# Side-chain swaps in an antibody Fv against the LcnC peptidase domain

The target is the peptidase C39 domain of LcnC, the lactococcin-A transport/processing ATP-binding protein.

Target sequence: QVDEMDCGCAALSMILKSYGTEKSLASLRLLAGTTIEGTSALGIKKAAEILEFSVQALRTDASLFEMKNAPYPFIAHVIKDQKYPHYYVITGANKNSVFIADPDPTIKMTKLSKEAFLSEWTGISLFL

Starting Fv, heavy and light variable domains: VH: EVTLKESGPALVKPTQTLTLTCTFSGFSEPFSVVGAGWIRQPPGKALEWLANIGYKDKKNYNPSLKNRLTISKDTSKNQVVLTMTNMDPVDTATYYCARMRPPTIEVWGQGTMVTVSS VL: DIQMTQSPSSLSASVGDRVTITCLASEDIRNLLAWYQQKPGKAPKLLIYATDFLESGVPSRFSGSGSGTDYTLTISSLQPEDFATYYCQQSVDGVVTFGGGTKVEIK

The predicted pose of the binder on its target:
Amino acid sequence: QVDEMDCGCAALSMILKSYGTEKSLASLRLLAGTTIEGTSALGIKKAAEILEFSVQALRTDASLFEMKNAPYPFIAHVIKDQKYPHYYVITGANKNSVFIADPDPTIKMTKLSKEAFLSEWTGISLFL
Amino acid sequence: EVTLKESGPALVKPTQTLTLTCTFSGFSEPFSVVGAGWIRQPPGKALEWLANIGYKDKKNYNPSLKNRLTISKDTSKNQVVLTMTNMDPVDTATYYCARMRPPTIEVWGQGTMVTVSS
Amino acid sequence: DIQMTQSPSSLSASVGDRVTITCLASEDIRNLLAWYQQKPGKAPKLLIYATDFLESGVPSRFSGSGSGTDYTLTISSLQPEDFATYYCQQSVDGVVTFGGGTKVEIK
């Protein structure tokens, strides 16, 4: 179901579902301006705002994971293998690891070492 | 707040090796994950990337200068070091240290002017 | 090597003008494109990254767009503080290439 051009909209869909909002991926692609080359972080923010969610798009650093009330879940923009933009839903973290719900259905829920995540993370995150 | 401080000679003679050091502070990640790089700018000219180094000591070099450049990290001092061999007057430029977080150059140092002349 | 062709190399404009700067990549850079502003004697400052994401504190009159090989920076209504040199930058596979720069001057 989810391919690389849909990962941003799939990540958004996952979070919207947790708030009781269900929208088809096709609807989300139209709202976000998804192209054959994927969905930009700005596009995801605009789609959520059209659906009447308050969205903060911020570039942050690892201090986010040291916050007492860290804002899970959130969408993180990453670059896999230094070439492939992708989005993860971040569901939590502990001292050494970041917990991820990957929109790719073959991966689903996983964890990365904190260092591996930080090496891929652009710092762009979307908080609903 | 991440800050970067370049240090090194302001004047180098032709054929000498330039060594520039960048000291990082204010970062919240382990230094092993911190990406860093060097960019230069000759007076009145465009920016030119030289090298970067990142996670697991992954290094990339400007292909046209690759045989003259070496970049390394010293994790005990939070420093990134660039060496550039066989300096020539055309290498006169401001040299910037940078914190790099793909796909961007996130933080720039103030730059250090290096003049190459006899 | 990915080459970045930036145009124009310079332009003159008045306060309030809409300004458009273009970068063409020699191959697909997968939206891994950033824009920087540089004022004389200063280090460059990040404006936009990942094609269209504004860095914190950058005014909304700045916007980015594009995909594949064609990318654009737009300033919707030029302000006095926007007279500077602008650079695009790609970073596919960790190799960095800058455009040649666009100097924006007051008319």

The site spans target strand residues R59, I79, K83 and I124, helix residues L42, E115 and L118, and loop residues including E37, D61, Q82, W121 and T122. Binder residues are labelled heavy or light, and numbering runs sequentially along each chain rather than by an antibody scheme.

Every structure here is predicted, and every binding outcome is computed from those structures, not measured. Each variant is compared with the parent sequence, the best design up to that point.

## Heavy N60Y + heavy R101I + light E55D

Swap in heavy N60Y + heavy R101I + light E55D and the Fv is predicted to be a far weaker binder. In the parent sequence, heavy R101 in CDR-H3 hydrogen-bonds to the backbone of target T60 and lies against W121, T122 and G123. Light E55 forms a salt bridge with target R59, while heavy N60 only grazes target Q82. An isoleucine side chain cannot donate that hydrogen bond, but the variant has no reliable pose to confirm a cause.

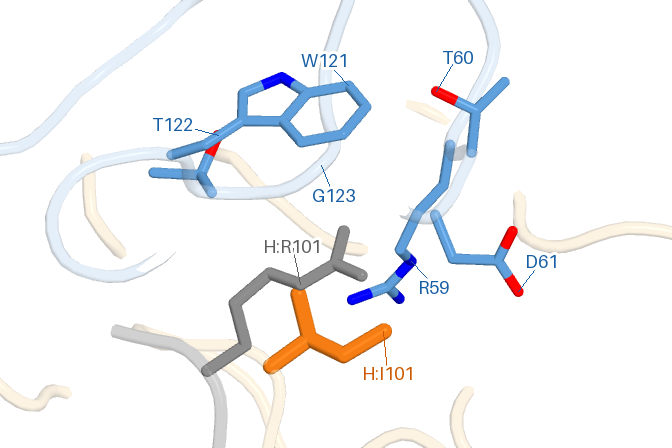
Heavy R101I near target T60, W121 and T122, with the old side chain gray, the new one orange and target residues blue. Here and below, any dashes link polar atoms that lie close in one sampled model; the text goes by what most predictions agree on, which may be fewer bonds.

## Heavy E106M + light Y49F + light V92W

Binding is evaluated for heavy E106M + light Y49F + light V92W, which hurts it badly in the prediction. Beforehand, heavy E106 pairs with target R59, framework residue light Y49 rests on target R59 and I124, and light V92 brushes target Q82 and K83. The swaps remove a charge and a hydroxyl at one patch and add bulk at the other. The complex cannot be modelled confidently, and their effects cannot be separated.

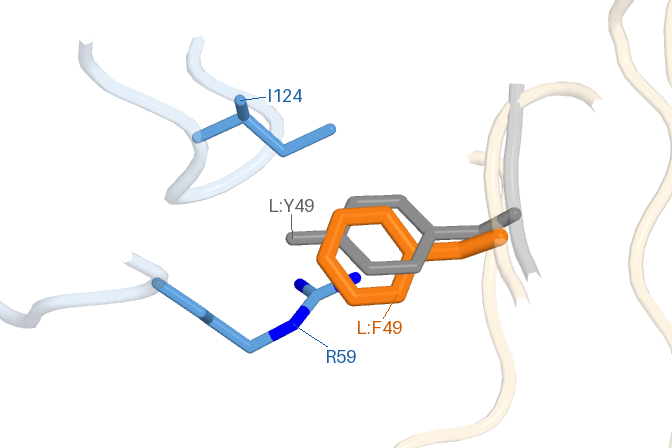
Light Y49F beside target R59 and I124.

## Heavy S28E

Within the binder, the heavy S28E swap leaves predicted affinity about the same. The CDR-H1 serine skims target D61, A62 and S63, and glutamate puts a like charge near D61. Light Y49 gains a hydrogen bond to the target R59 backbone, while heavy R101 and light D52 lose theirs to target T60 and S40. These shifts may be minor or offsetting. The parent sequence stays.

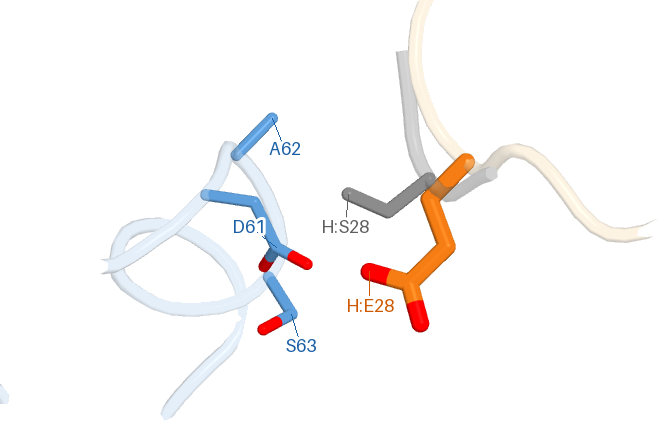
Heavy S28E next to target D61, A62 and S63.

## Heavy R101N + light V92W + light D93E

Swap in heavy R101N + light V92W + light D93E and predicted binding ends up much weaker. Asparagine is probably too short to reproduce the reach of heavy R101 across target T60 and T122. In the parent's CDR-L3, light D93 forms a salt bridge with target K83, which light V92 hardly meets. No dependable pose emerges to show what the new residues do.

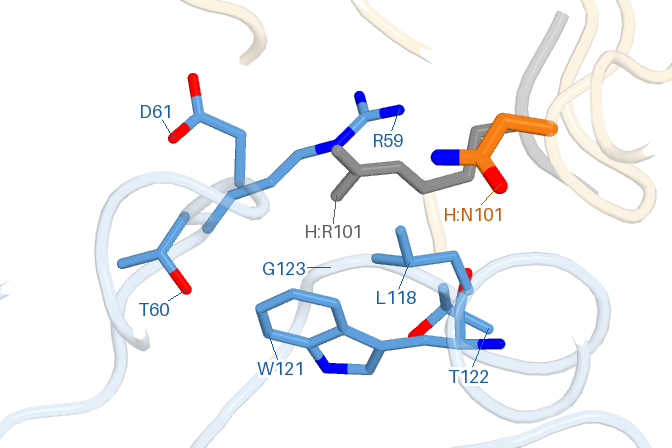
Heavy R101N among target T60, L118, W121 and T122.

## Heavy V33A + heavy R101I + light V95R

Binding is computed for heavy V33A + heavy R101I + light V95R, and it suffers greatly. Heavy V33 originally sits against target E115 and L118, and light V95 has no lasting contact. Alanine offers less nonpolar surface, and heavy 101 again loses its hydrogen-bond donors. Either could matter, as could the new charge, but the variant's placement is too uncertain to tell.

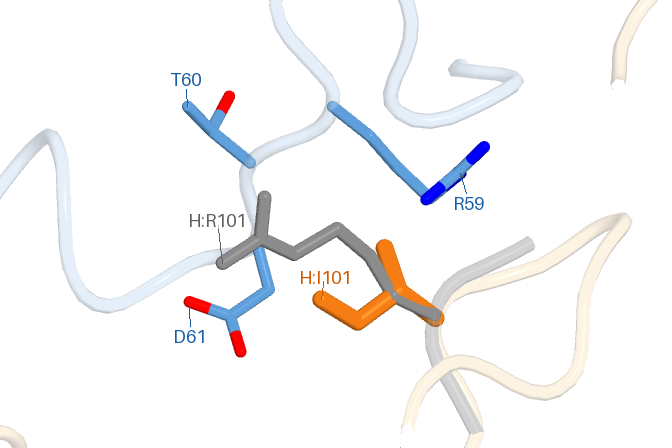
Heavy R101I near target R59, T60 and D61, with the old binder laid onto the new pose.

## Heavy P103T + light D52W + light F53Y

The heavy P103T + light D52W + light F53Y change sharply decreases expected affinity. In the parent sequence, heavy P103 touches target I79 and T122. In CDR-L2, light D52 hydrogen-bonds to target S40, and light F53 covers target A41, A57 and I124. A looser CDR-H3, crowding near target S40 or a hydroxyl on a nonpolar patch might be responsible, though no trustworthy pose is available to check.

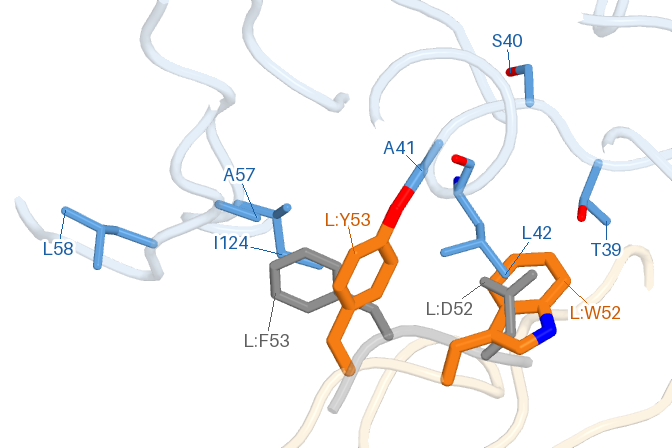
Light D52W + light F53Y with target S40, A41, L42, A57 and I124.

## Heavy S32V + light Y49W + light D93E

Swap in heavy S32V + light Y49W + light D93E and the modelled binder comes out slightly weaker. Valine gives up the hydrogen bond from heavy S32 to target E115. Light W49 keeps target I124 but loses R59, whereas light E93 retains the aspartate's contacts. Heavy R101 also trades its hydrogen bond from the target T60 backbone to that of W121. The losses at target E115 and R59 plausibly explain the small cost.

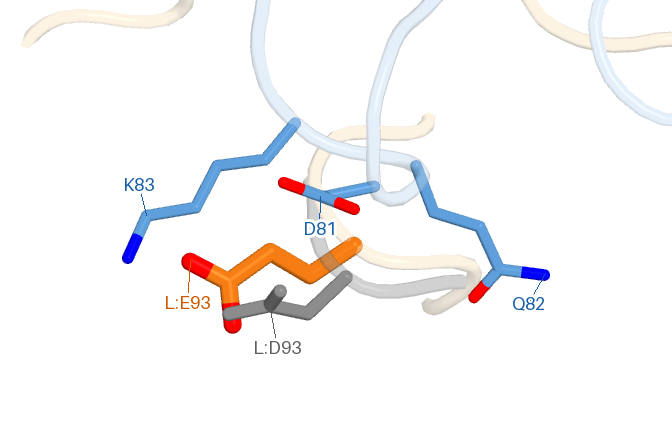
Light D93E beside target D81, Q82 and K83.

## Heavy S28L + light R30W + light E55Q

Binding is evaluated for heavy S28L + light R30W + light E55Q, which is predicted to harm it severely. Heavy S28 starts with only marginal contact, while light R30 in CDR-L1 leans on target Y84 and P85. Neutral glutamine cannot keep the salt bridge from light E55 to target R59. That loss and the bulky tryptophan are both candidates, but the model does not settle on a pose.

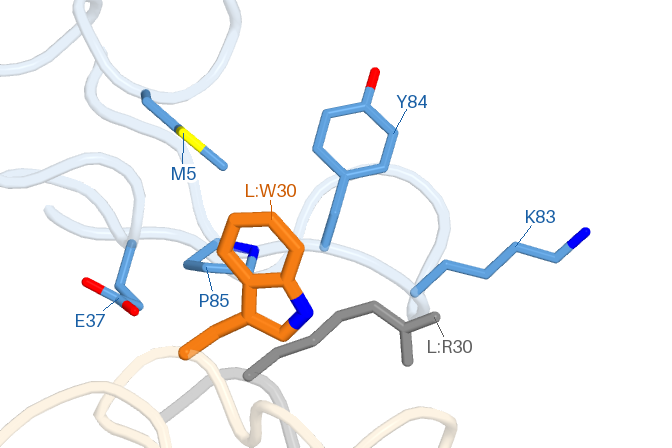
Light R30W near target E37, K83, Y84 and P85.

## Light D93E

On its own, the light D93E swap does not appreciably alter predicted affinity. Glutamate preserves both the salt bridge with target K83 and the main-chain hydrogen bond with target Q82. Either acid seems to serve beside this flexible lysine, and the swap is not kept.

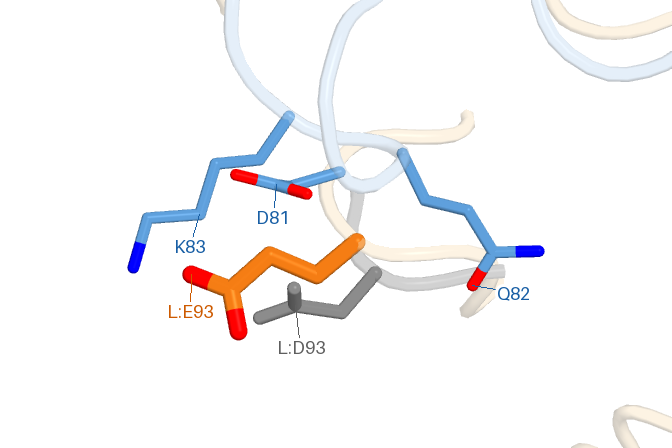
Light D93E with target D81, Q82 and K83.

## Heavy G54F

Swap in heavy G54F and the Fv ends up a stronger binder in the prediction. The CDR-H2 glycine has no steady contact, and phenylalanine only brushes target Q82. Elsewhere, heavy R101 gains a hydrogen bond to the target W121 backbone and leaves G123, and light F53 leaves target A41. Direct contact hardly explains the gain, so the ring may act by bracing the binder's loops. This variant becomes the parent sequence.

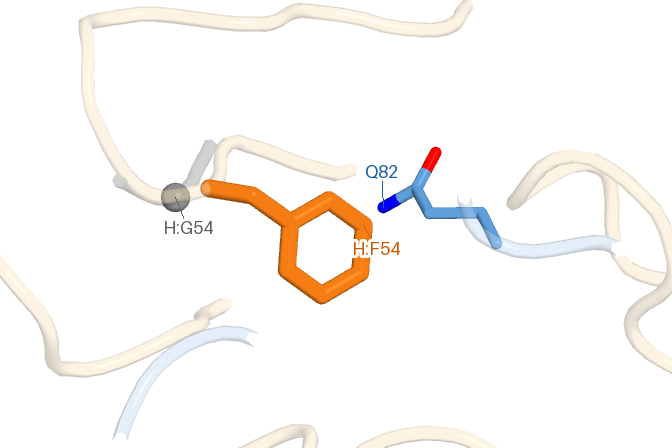
Heavy G54F near target Q82.

## Heavy F54S + heavy R101V + light D28R

Binding is modelled for heavy F54S + heavy R101V + light D28R, which weakens it drastically. The parent's heavy R101 hydrogen-bonds to the backbone of target T60, W121 and T122, as a valine side chain cannot. The newly adopted ring also goes. Light D28R replaces a like charge near target E37, which looks sensible, but any benefit is hidden in a variant with no credible pose.

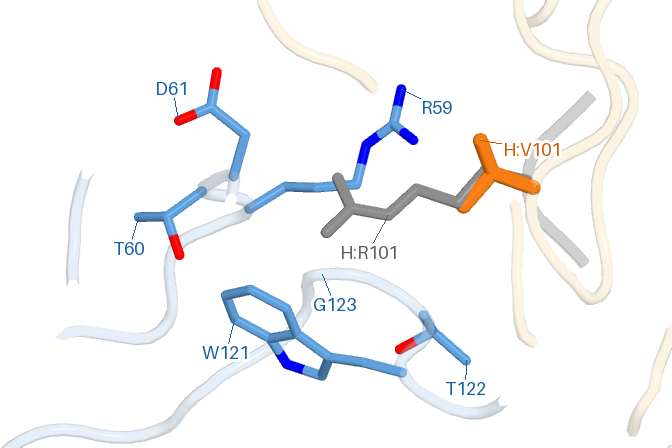
Heavy R101V among target R59, T60, W121 and T122.

## Heavy F54L + light N31R + light V92N

Within the binder, heavy F54L + light N31R + light V92N decreases predicted affinity. Light N31 scarcely reaches target E37, whereas arginine hydrogen-bonds to the target T39 backbone and rests on S40. Heavy L54 and light N92 make only glancing contact, like their predecessors. Although heavy S28 and heavy E29 gain hydrogen bonds, heavy R101 loses those to target T60 and W121, which may outweigh the additions. The parent sequence stands.

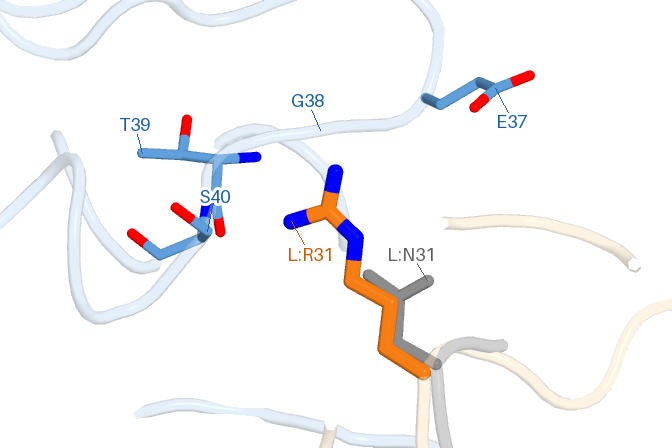
Light N31R alongside target E37, G38, T39 and S40.

## Heavy P102A + light E55D + light V92Y

Swap in heavy P102A + light E55D + light V92Y and the binder is expected to hold more tightly. Heavy A102 settles against target T122, which proline only grazed. Light D55 keeps the salt bridge with target R59. Where light V92 skimmed target Q82, tyrosine lies against K83, and an aromatic ring suits lysine's long hydrocarbon stem. Closer packing is the likely benefit, though no swap is isolated. All three enter the parent sequence.

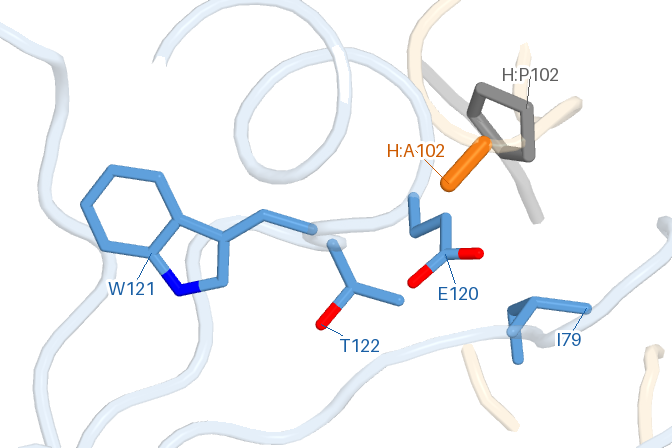
Heavy P102A near target I79, W121 and T122.

## Heavy S28P + heavy E106L + light L32M

Binding is evaluated for heavy S28P + heavy E106L + light L32M, which helps it in the prediction. Heavy P28 meets target D61, where serine had no steady contact. Heavy L106 gives up the salt bridge but still rests on target R59, whose charge remains paired with light D55. Light M32 keeps target I79 and K83 and loses P85.

Heavy Y55 gains a hydrogen bond to target E115, and heavy R101 now bonds to the backbone of target L118 and W121 instead of T60. The gain may come from this combined resettling. All three swaps are carried forward.

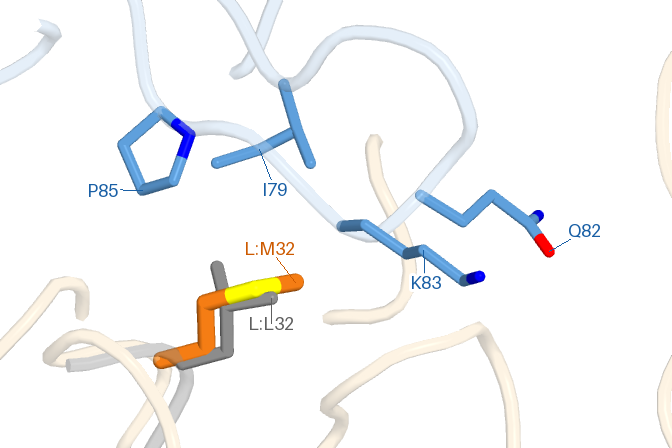
Light L32M with target I79, Q82, K83 and P85.

## The resulting design

The best design carries heavy S28P + G54F + P102A + E106L and light L32M + E55D + V92Y. It is predicted to bind far better than the start, with a confidently modelled interface.

Final sequence: VH: EVTLKESGPALVKPTQTLTLTCTFSGFPEPFSVVGAGWIRQPPGKALEWLANIFYKDKKNYNPSLKNRLTISKDTSKNQVVLTMTNMDPVDTATYYCARMRAPTILVWGQGTMVTVSS VL: DIQMTQSPSSLSASVGDRVTITCLASEDIRNMLAWYQQKPGKAPKLLIYATDFLDSGVPSRFSGSGSGTDYTLTISSLQPEDFATYYCQQSYDGVVTFGGGTKVEIK

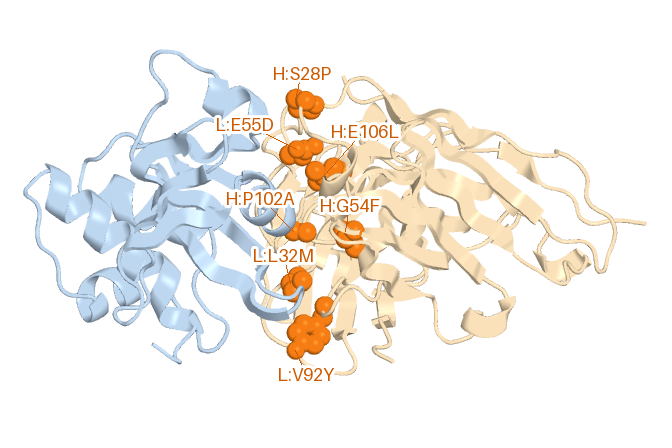
The whole final complex, with the target pale blue, the binder pale orange and side chains that differ from the start as orange spheres.

## What this target wants from a binder

The predictions favor arginine at heavy 101, long enough to lie along target W121 and T122 while hydrogen-bonding to the backbone. Every variant replacing it fares far worse, although each includes other swaps. Phenylalanine at heavy 54 is the only gain shown in isolation, and it probably acts indirectly.

Around target R59, the favored arrangement has an acid at light 55, aromatic rings at light 49 and 53 that also cover target I124, and a packing side chain at heavy 106 that need not be charged. Target K83 suits tyrosine at light 92 and either acid at light 93. Hydroxyls at heavy 32 and 55 serve target E115, and nonpolar residues at heavy 28, heavy 102 and light 32 complete the fit.

The predictions argue against shortening heavy R101. More tentatively, since these swaps come only in groups, they disfavor neutralizing light 55, removing the heavy 32 hydroxyl, or placing tryptophan at light 30, 49, 52 or 92.